# Side-chain changes in a minibinder against a Kocuria DUF2867 protein

The target was a DUF2867 domain-containing protein from Kocuria.

Target sequence: MAQTRGFYVDTVERTTTADRDAVWAVVEGIGGERGWYSTDRVWAARAAANRLGLPPGRLRHREDPDRLAAGERLDWWTVEALEPPRRLRLRSLVRMPGDAWLDICLEPGPDGTLVYRQTTVFRPAGSAGRAYWYAMLAPHKAVLGRLATDILRQAGG

Starting binder sequence: QSSRILGDGTVTVDGKTFEVVAYVDVDGRPRLFFFGATAEEYRKILRAVRTLTVRDGDRVRTVDFPNQ

A model of the two together, with the target as the first chain:
Amino acid sequence: MAQTRGFYVDTVERTTTADRDAVWAVVEGIGGERGWYSTDRVWAARAAANRLGLPPGRLRHREDPDRLAAGERLDWWTVEALEPPRRLRLRSLVRMPGDAWLDICLEPGPDGTLVYRQTTVFRPAGSAGRAYWYAMLAPHKAVLGRLATDILRQAGG
Amino acid sequence: QSSRILGDGTVTVDGKTFEVVAYVDVDGRPRLFFFGATAEEYRKILRAVRTLTVRDGDRVRTVDFPNQ
């Protein structure tokens, strides 16, 4: 785990033989008809637990359910940066003692493989934020690891 | 291998200043994370920044970003 006084970073990295464009198409489908793949119910349960402090869940009107746009809202996330076919950055809309981001990046790997990199960044608000990070770290690593597996499996990897 | 924070700092491009975090990712490479940048701004900053001075508490260090 990376840690400083002001930020925390945690990365899930996978190497895959799946095609970059196939992986990216699955990434762009997040929050569409398939929701968040196998992690969808976990995010919905978290939203239900925090419903007084969250914007409406699954609120997404997508002109194209298979293409993302910068500034677009995906359930409890907003698309802060988008560079097809290689980078998606989401900022969390969930009320918490801090701010959180999820960054997905696709890069060339060795011998024609593809590297899928999924990075969580958290900016804690005071000691409550730091405690929140450590309390939620294991559950979030499990969910985010599952999301990475789902995306790569769906893409043929 | 886990990510390791190198420090935080700011980057100014085209008169706008962005808060950034520099870290060493799981592949051992230094990377930057930007706050409040659009996709276009993000790409512009990544292409322009080769070195950055960052702070980790009382420690100040210069980090090189050869390719991003």

Binding was never measured, and every structure and effect described here was computed by a predictive model.

## The helix and the central strands

The first variant carried Tyr42Ile, in the binder's helix, and the modelled interaction became much stronger. Tyrosine had rested against target Arg87 and Arg89 and hydrogen-bonded to the latter, whereas isoleucine only grazed Arg89. Elsewhere, the backbone of binder Gly36 gained a hydrogen bond to target Glu80, and binder Arg43 exchanged packing against target Glu83 for a salt bridge. The smaller side chain may have let its neighbours settle more favorably. This variant became the incumbent, the design on which further mutations were made.

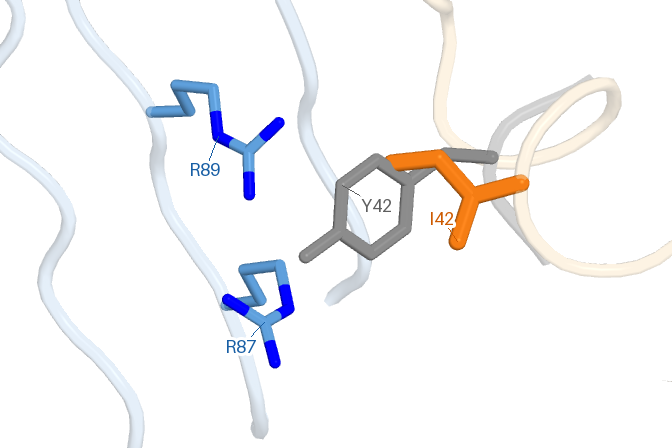
Tyr42Ile beside target Arg87 and Arg89, with the old side chain in gray, the new one in orange and target residues in blue. Dashes in these pictures mark polar contacts in a single prediction; the text follows the consensus of the predictions, so the two can differ.

Asp8Met in the first strand, combined with Asp25Glu in the second, greatly weakened the modelled interaction, leaving no reliable placement for the binder. Asp8 had lain against target Phe7, while Asp25 had hydrogen-bonded to target Thr11 and formed a salt bridge with Arg117. Glutamate keeps the charge but reaches farther, which could have spoiled that geometry, although the methionine may equally have been responsible.

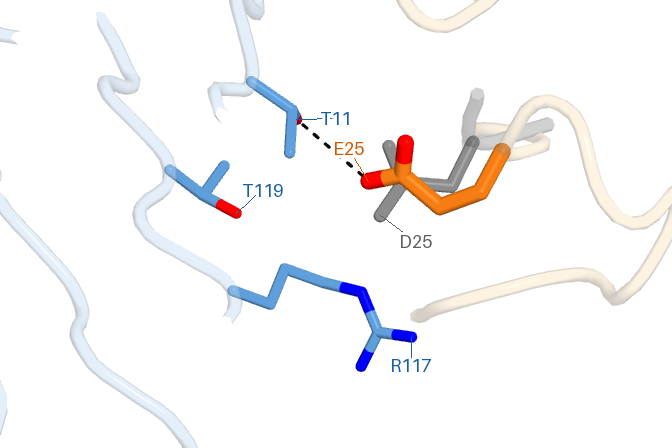
Asp25Glu with target Thr11, Arg117 and Thr119.

With Phe33Val, in the third strand, the modelled interaction was far weaker, and the complex could not be predicted with confidence. The phenylalanine ring had covered target Arg89, Trp101 and Val121. Valine is also hydrophobic, but its short, branched side chain probably could not span that surface.

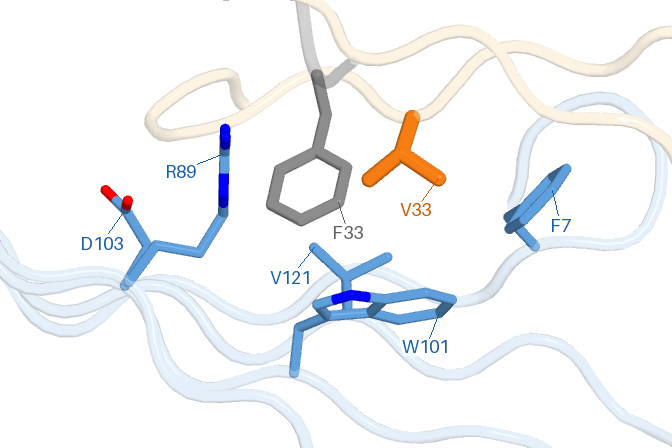
Phe33Val among target Phe7, Arg89, Trp101, Asp103 and Val121.

## The first strand and the target's N-terminal segment

Pairing Ile5Gln in the first strand with Asp56Glu in the fourth made the modelled interaction weaker. Ile5 had touched target Arg5, Phe7 and Val9, of which glutamine kept only Phe7. Asp56 had leaned on target Arg5, whereas glutamate merely brushed Gln3. Both positions lost packing, so neither mutation could be singled out.

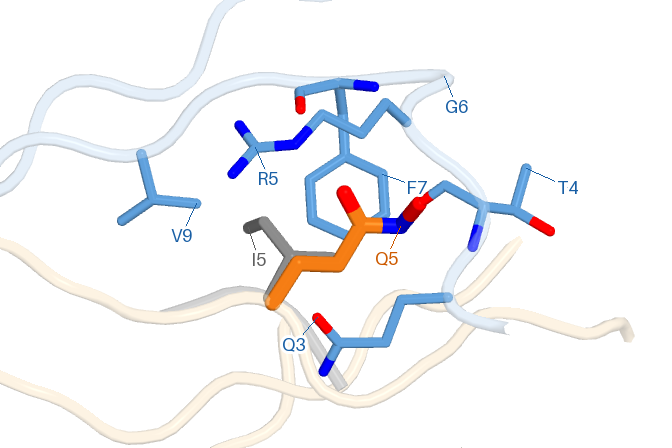
Ile5Gln beside the target segment from Gln3 to Phe7, and Val9.

Ile5Phe, made alone, weakened the predicted interaction too. The ring lay against target Gly6 and Phe7 but gave up Arg5 and Val9. Although binder Ala39 gained contact with target Glu83, binder Phe35 left target Val121, binder Asp56 left target Arg5, and the hydrogen bond from binder Gly36 to target Glu80 disappeared. Such scattered changes suggested that the ring had shifted the binder without gaining enough in return.

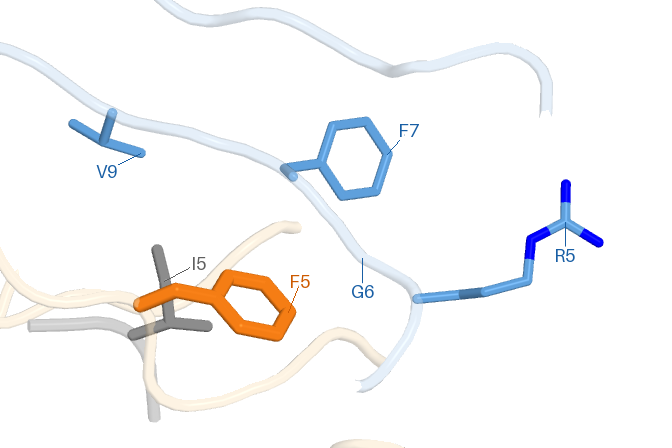
Ile5Phe with target Arg5, Gly6, Phe7 and Val9.

## The loops and their neighbours

The next variant combined Asp27Ser, in a loop, with Arg43Glu, in the helix, and its modelled interaction was much weaker. Serine removed an acid from beside target Glu13 but sacrificed a salt bridge to Arg117. Glutamate at position 43 replaced the salt bridge to target Glu83 with a meeting of like charges. Binder Asp25 and Val26 also lost hold of target Thr11, and Asp25 now lay near the acidic Glu13. Either broken charge pair could have contributed.

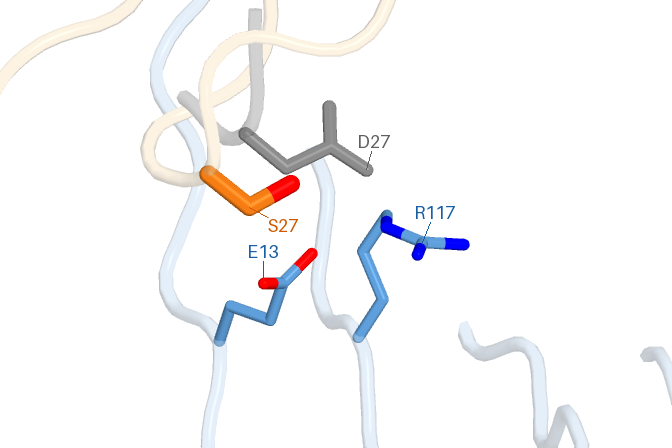
Asp27Ser with target Glu13 and Arg117.

Ala37Val, in the loop before the helix, left the modelled interaction essentially unchanged. Alanine had only skimmed target Glu80 and Ala81, and valine added a similarly faint touch on Arg89, while binder Arg43 gained packing against target Glu83. The position seemed too peripheral for a little extra bulk to matter, and the incumbent stayed.

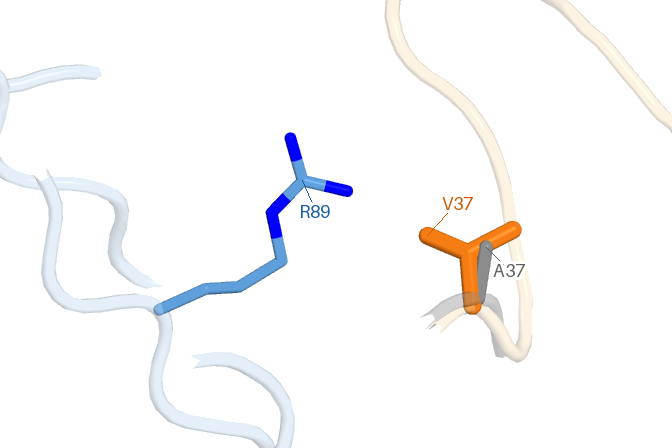
Ala37Val near target Arg89.

Phe35Leu in the same loop, together with Asp56Asn, strengthened the modelled interaction. Phenylalanine had contacted target Trp101 and Val121, whereas leucine sat against Phe7 and Trp101, and nearby binder Phe33 now reached target Asp103. Asn56 gave up the aspartate's packing on target Arg5 and scarcely met Thr4. The more flexible leucine may have fitted the aromatic patch better, but its effect was not isolated. Both mutations passed into the new incumbent.

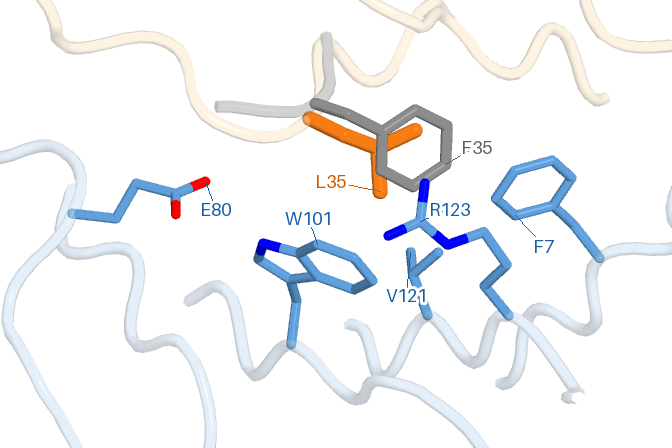
Phe35Leu among target Phe7, Glu80, Trp101, Val121 and Arg123.

When Asp8Glu was combined with the loop mutation Gly36Arg, the modelled interaction stayed about level. Glu8 remained against target Phe7 and added hydrogen bonds to Thr4 and the backbone of Gly6. Arg36 kept the backbone hydrogen bond to target Glu80, packed against that residue and formed a salt bridge with Asp99, but it also approached target Arg91 and Arg123. Repulsion may have offset the new attractions, and neither mutation was retained.

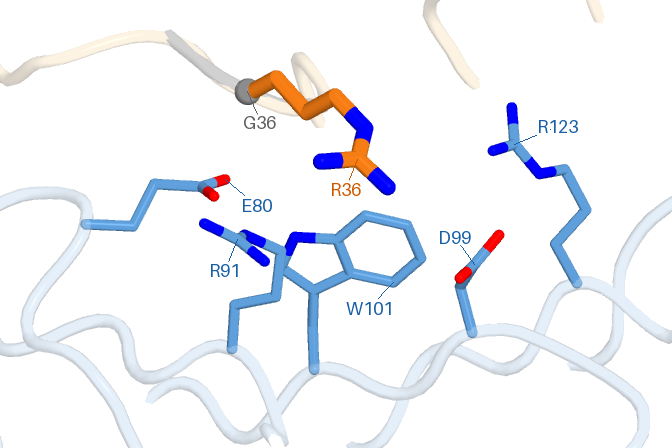
Gly36Arg with target Glu80, Arg91, Asp99, Trp101 and Arg123.

Val21Thr in the second strand and Arg55Val in the fourth together made the predicted interaction far weaker. Threonine still lay against target Phe7, as valine had. Arg55 had lacked a steady partner on the target, and its replacement only grazed Thr4. Binder Asp8 even gained packing and a hydrogen bond at target Gly6. A hydroxyl can be costly to bury against a hydrophobic surface, but the contacts did not explain so large a loss.

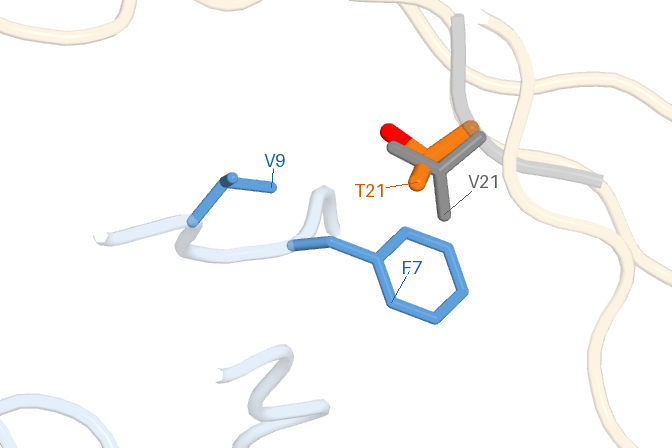
Val21Thr beside target Phe7 and Val9.

Val26Pro, in the loop after the second strand, gave a weaker modelled interaction. Valine had touched target Thr11 and Glu13, and proline kept only Thr11. The adjacent binder Asp25 lost its hydrogen bond and packing with target Thr11, and binder Arg31 no longer rested on target Arg117. Proline restricts the backbone, and in this incumbent it may have drawn Asp25 out of position.

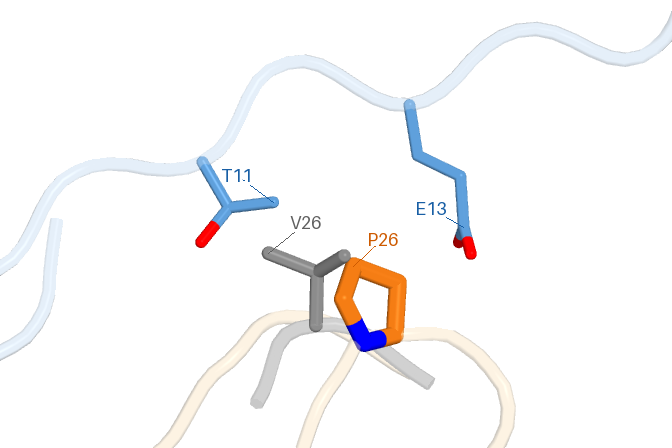
Val26Pro with target Thr11 and Glu13.

## The binder's sheet and its flanking contacts

Ile5Tyr was introduced with Phe34Pro, in the third strand, and the modelled interaction grew stronger. In the incumbent, Ile5 had contacted target Phe7 and Val9. Tyrosine lay along target Arg5, Gly6 and Phe7 and hydrogen-bonded to the Gly6 backbone. Pro34 preserved the backbone hydrogen bond to target Arg89, as proline can through its carbonyl. Binder Ser3 gained a hydrogen bond to the backbone of target Thr11 and binder Phe33 reached target Thr119, although binder Asp25 came near the like-charged target Glu13.

Tyrosine's ability to hydrogen-bond might explain why it fared differently from phenylalanine at position 5, but the proline could also have supplied the gain. The incumbent now included both mutations.

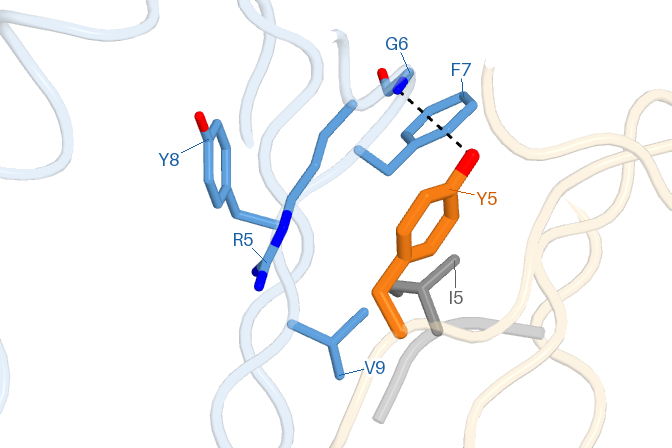
Ile5Tyr along the target segment from Arg5 to Val9.

Phe33Asp sharply weakened the modelled interaction, and no dependable binding arrangement emerged. The ring had spanned target Arg89, Trp101, Asp103, Thr119 and Val121. Aspartate might in principle pair with Arg89, but it offers little nonpolar surface and would probably put a negative charge near Asp103.

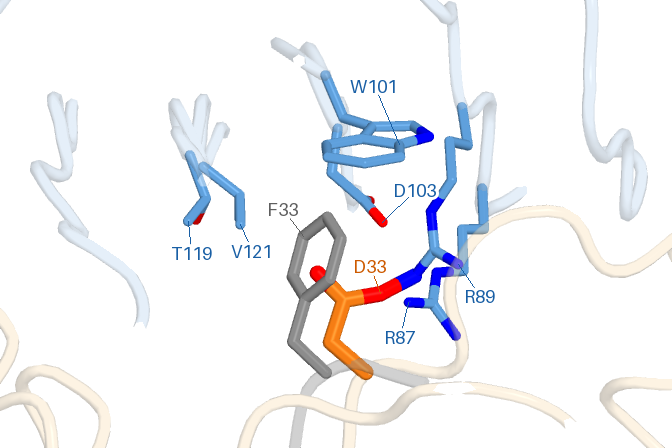
Phe33Asp among target Arg87, Arg89, Trp101, Asp103, Thr119 and Val121.

With Phe33Tyr, the modelled interaction was about as strong as before. Tyrosine kept all the ring's packing partners and added hydrogen bonds to the backbones of target Asp103 and Thr119. Binder Tyr5 and Tyr23 gained contact with target Val9 and Thr119, respectively, while binder Ile42 lost its packing on target Arg89. The ring appeared to be what mattered, with the new bonds perhaps only repaying the cost of taking a hydroxyl out of water. The incumbent kept phenylalanine.

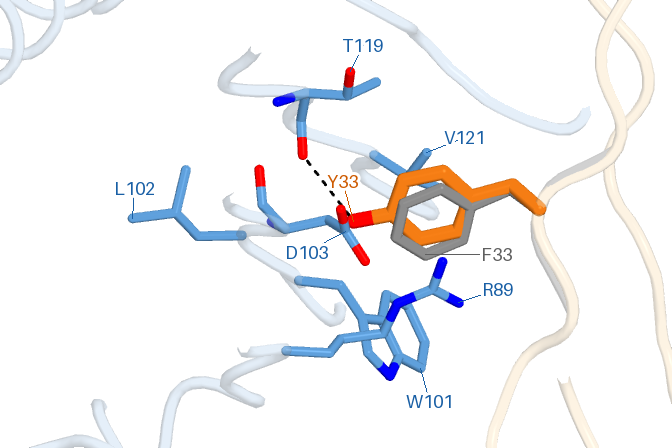
Phe33Tyr with target Arg89, Trp101, Leu102, Asp103, Thr119 and Val121.

Val26Pro was then made in the current incumbent, where it had no appreciable effect on the modelled interaction. Valine's contact with target Glu13 gave way to proline's with Thr11, and binder Tyr23 gained packing on target Thr119. This time binder Asp25 kept its hold on Thr11, which may explain why the same mutation was tolerated in a different background. It was not carried forward.

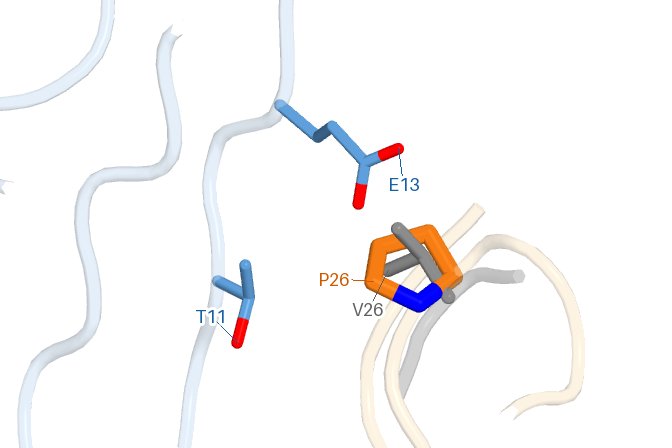
Val26Pro beside target Thr11 and Glu13.

A variant bearing Phe33Pro and Arg43Lys showed a much weaker modelled interaction and could not be placed reliably on the target. Lysine retained the charge with which Arg43 had paired with target Glu83. Proline, however, removed the ring from the patch around target Trp101 and may have distorted the strand. The other substitutions at position 33 made proline the likelier cause, though lysine was not tested alone.

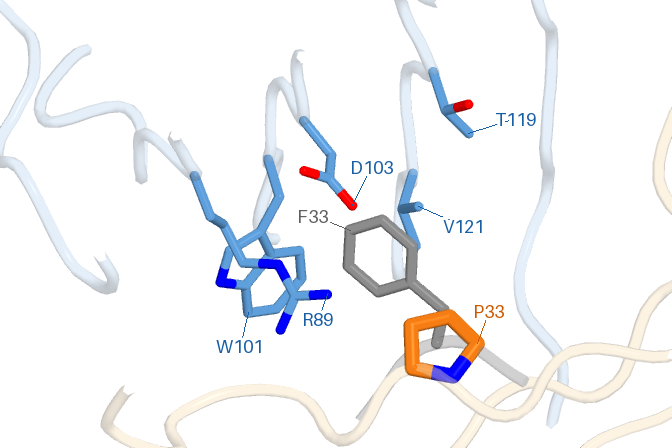
Phe33Pro among target Arg89, Trp101, Asp103, Thr119 and Val121.

After Tyr5Asp and Arg43His were made together, the predicted interaction weakened. Aspartate formed a salt bridge with target Arg5 but lost tyrosine's packing and its hydrogen bond to Gly6. Histidine still touched target Glu83, with a hydrogen bond in place of the salt bridge. Binder Ala39 and Ile42 lost packing on target Glu83 and Arg89, respectively, and binder Asp25 lost its hydrogen bond to target Thr11. The new charge pair apparently could not make up for these combined losses.

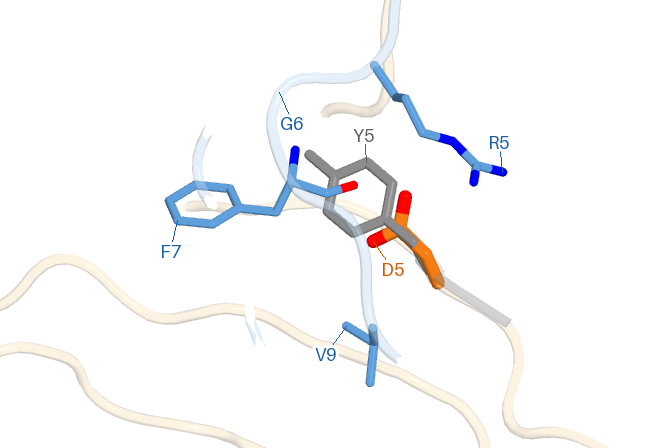
Tyr5Asp with target Arg5, Gly6, Phe7 and Val9.

The adjacent mutations Phe33Thr and Pro34Asp left the modelled interaction far weaker, with no trustworthy structure for the complex. Threonine, similar in size to valine, was probably too small to cover the surface around target Trp101. Pro34 had bonded to target Arg89 through its backbone, which aspartate could in principle also do, but the two effects could not be separated.

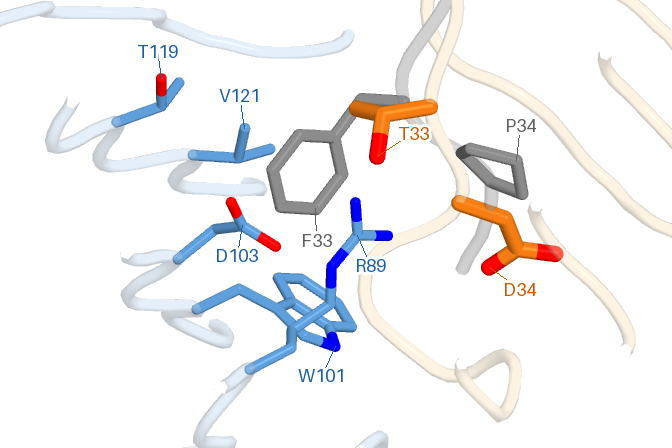
Phe33Thr and Pro34Asp, laid onto the earlier design's pose, with target Arg89, Trp101, Asp103, Thr119 and Val121.

## The interface as a whole

The best design overall carried Ile5Tyr, Phe34Pro, Phe35Leu, Tyr42Ile and Asp56Asn, and its modelled interaction was much stronger than that of the starting binder.

Final binder sequence: QSSRYLGDGTVTVDGKTFEVVAYVDVDGRPRLFPLGATAEEIRKILRAVRTLTVRNGDRVRTVDFPNQ

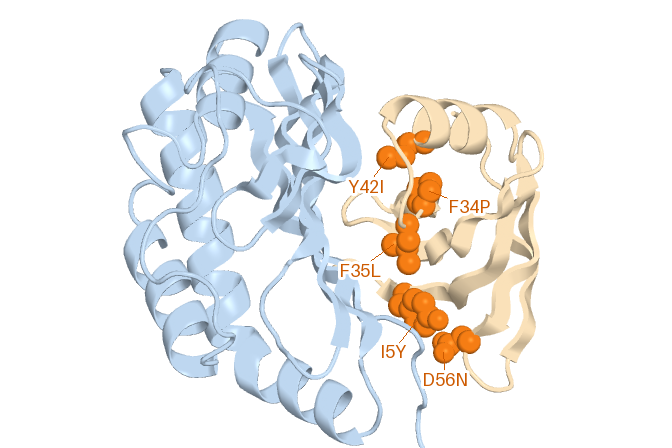
The whole final complex, with the target in pale blue, the binder in pale orange and side chains that differ from the start as orange spheres.

The predictions most consistently favored an aromatic ring, phenylalanine or tyrosine, at binder position 33, spread across target Arg89, Trp101, Asp103, Thr119 and Val121. Around target Phe7, the favored design placed hydrophobic Val21 and Leu35, along with a Tyr5 able both to pack and to hydrogen-bond, although the evidence for these three came from paired mutations. Binder position 34 contributed through its backbone and accepted proline. In the helix, isoleucine was strongly preferred to tyrosine at position 42.

Among polar contacts, the predictions favored designs that kept binder Asp25 against target Thr11 and Arg117, and a positive Arg43 opposite target Glu83. They disfavored small or acidic residues at position 33, phenylalanine at 5, and the variants carrying glutamine or aspartate at 5, threonine at 21 or a reversed charge at 43. Proline at 26 was neutral at best, and extra hydrogen bonds or salt bridges did not by themselves ensure stronger predicted binding.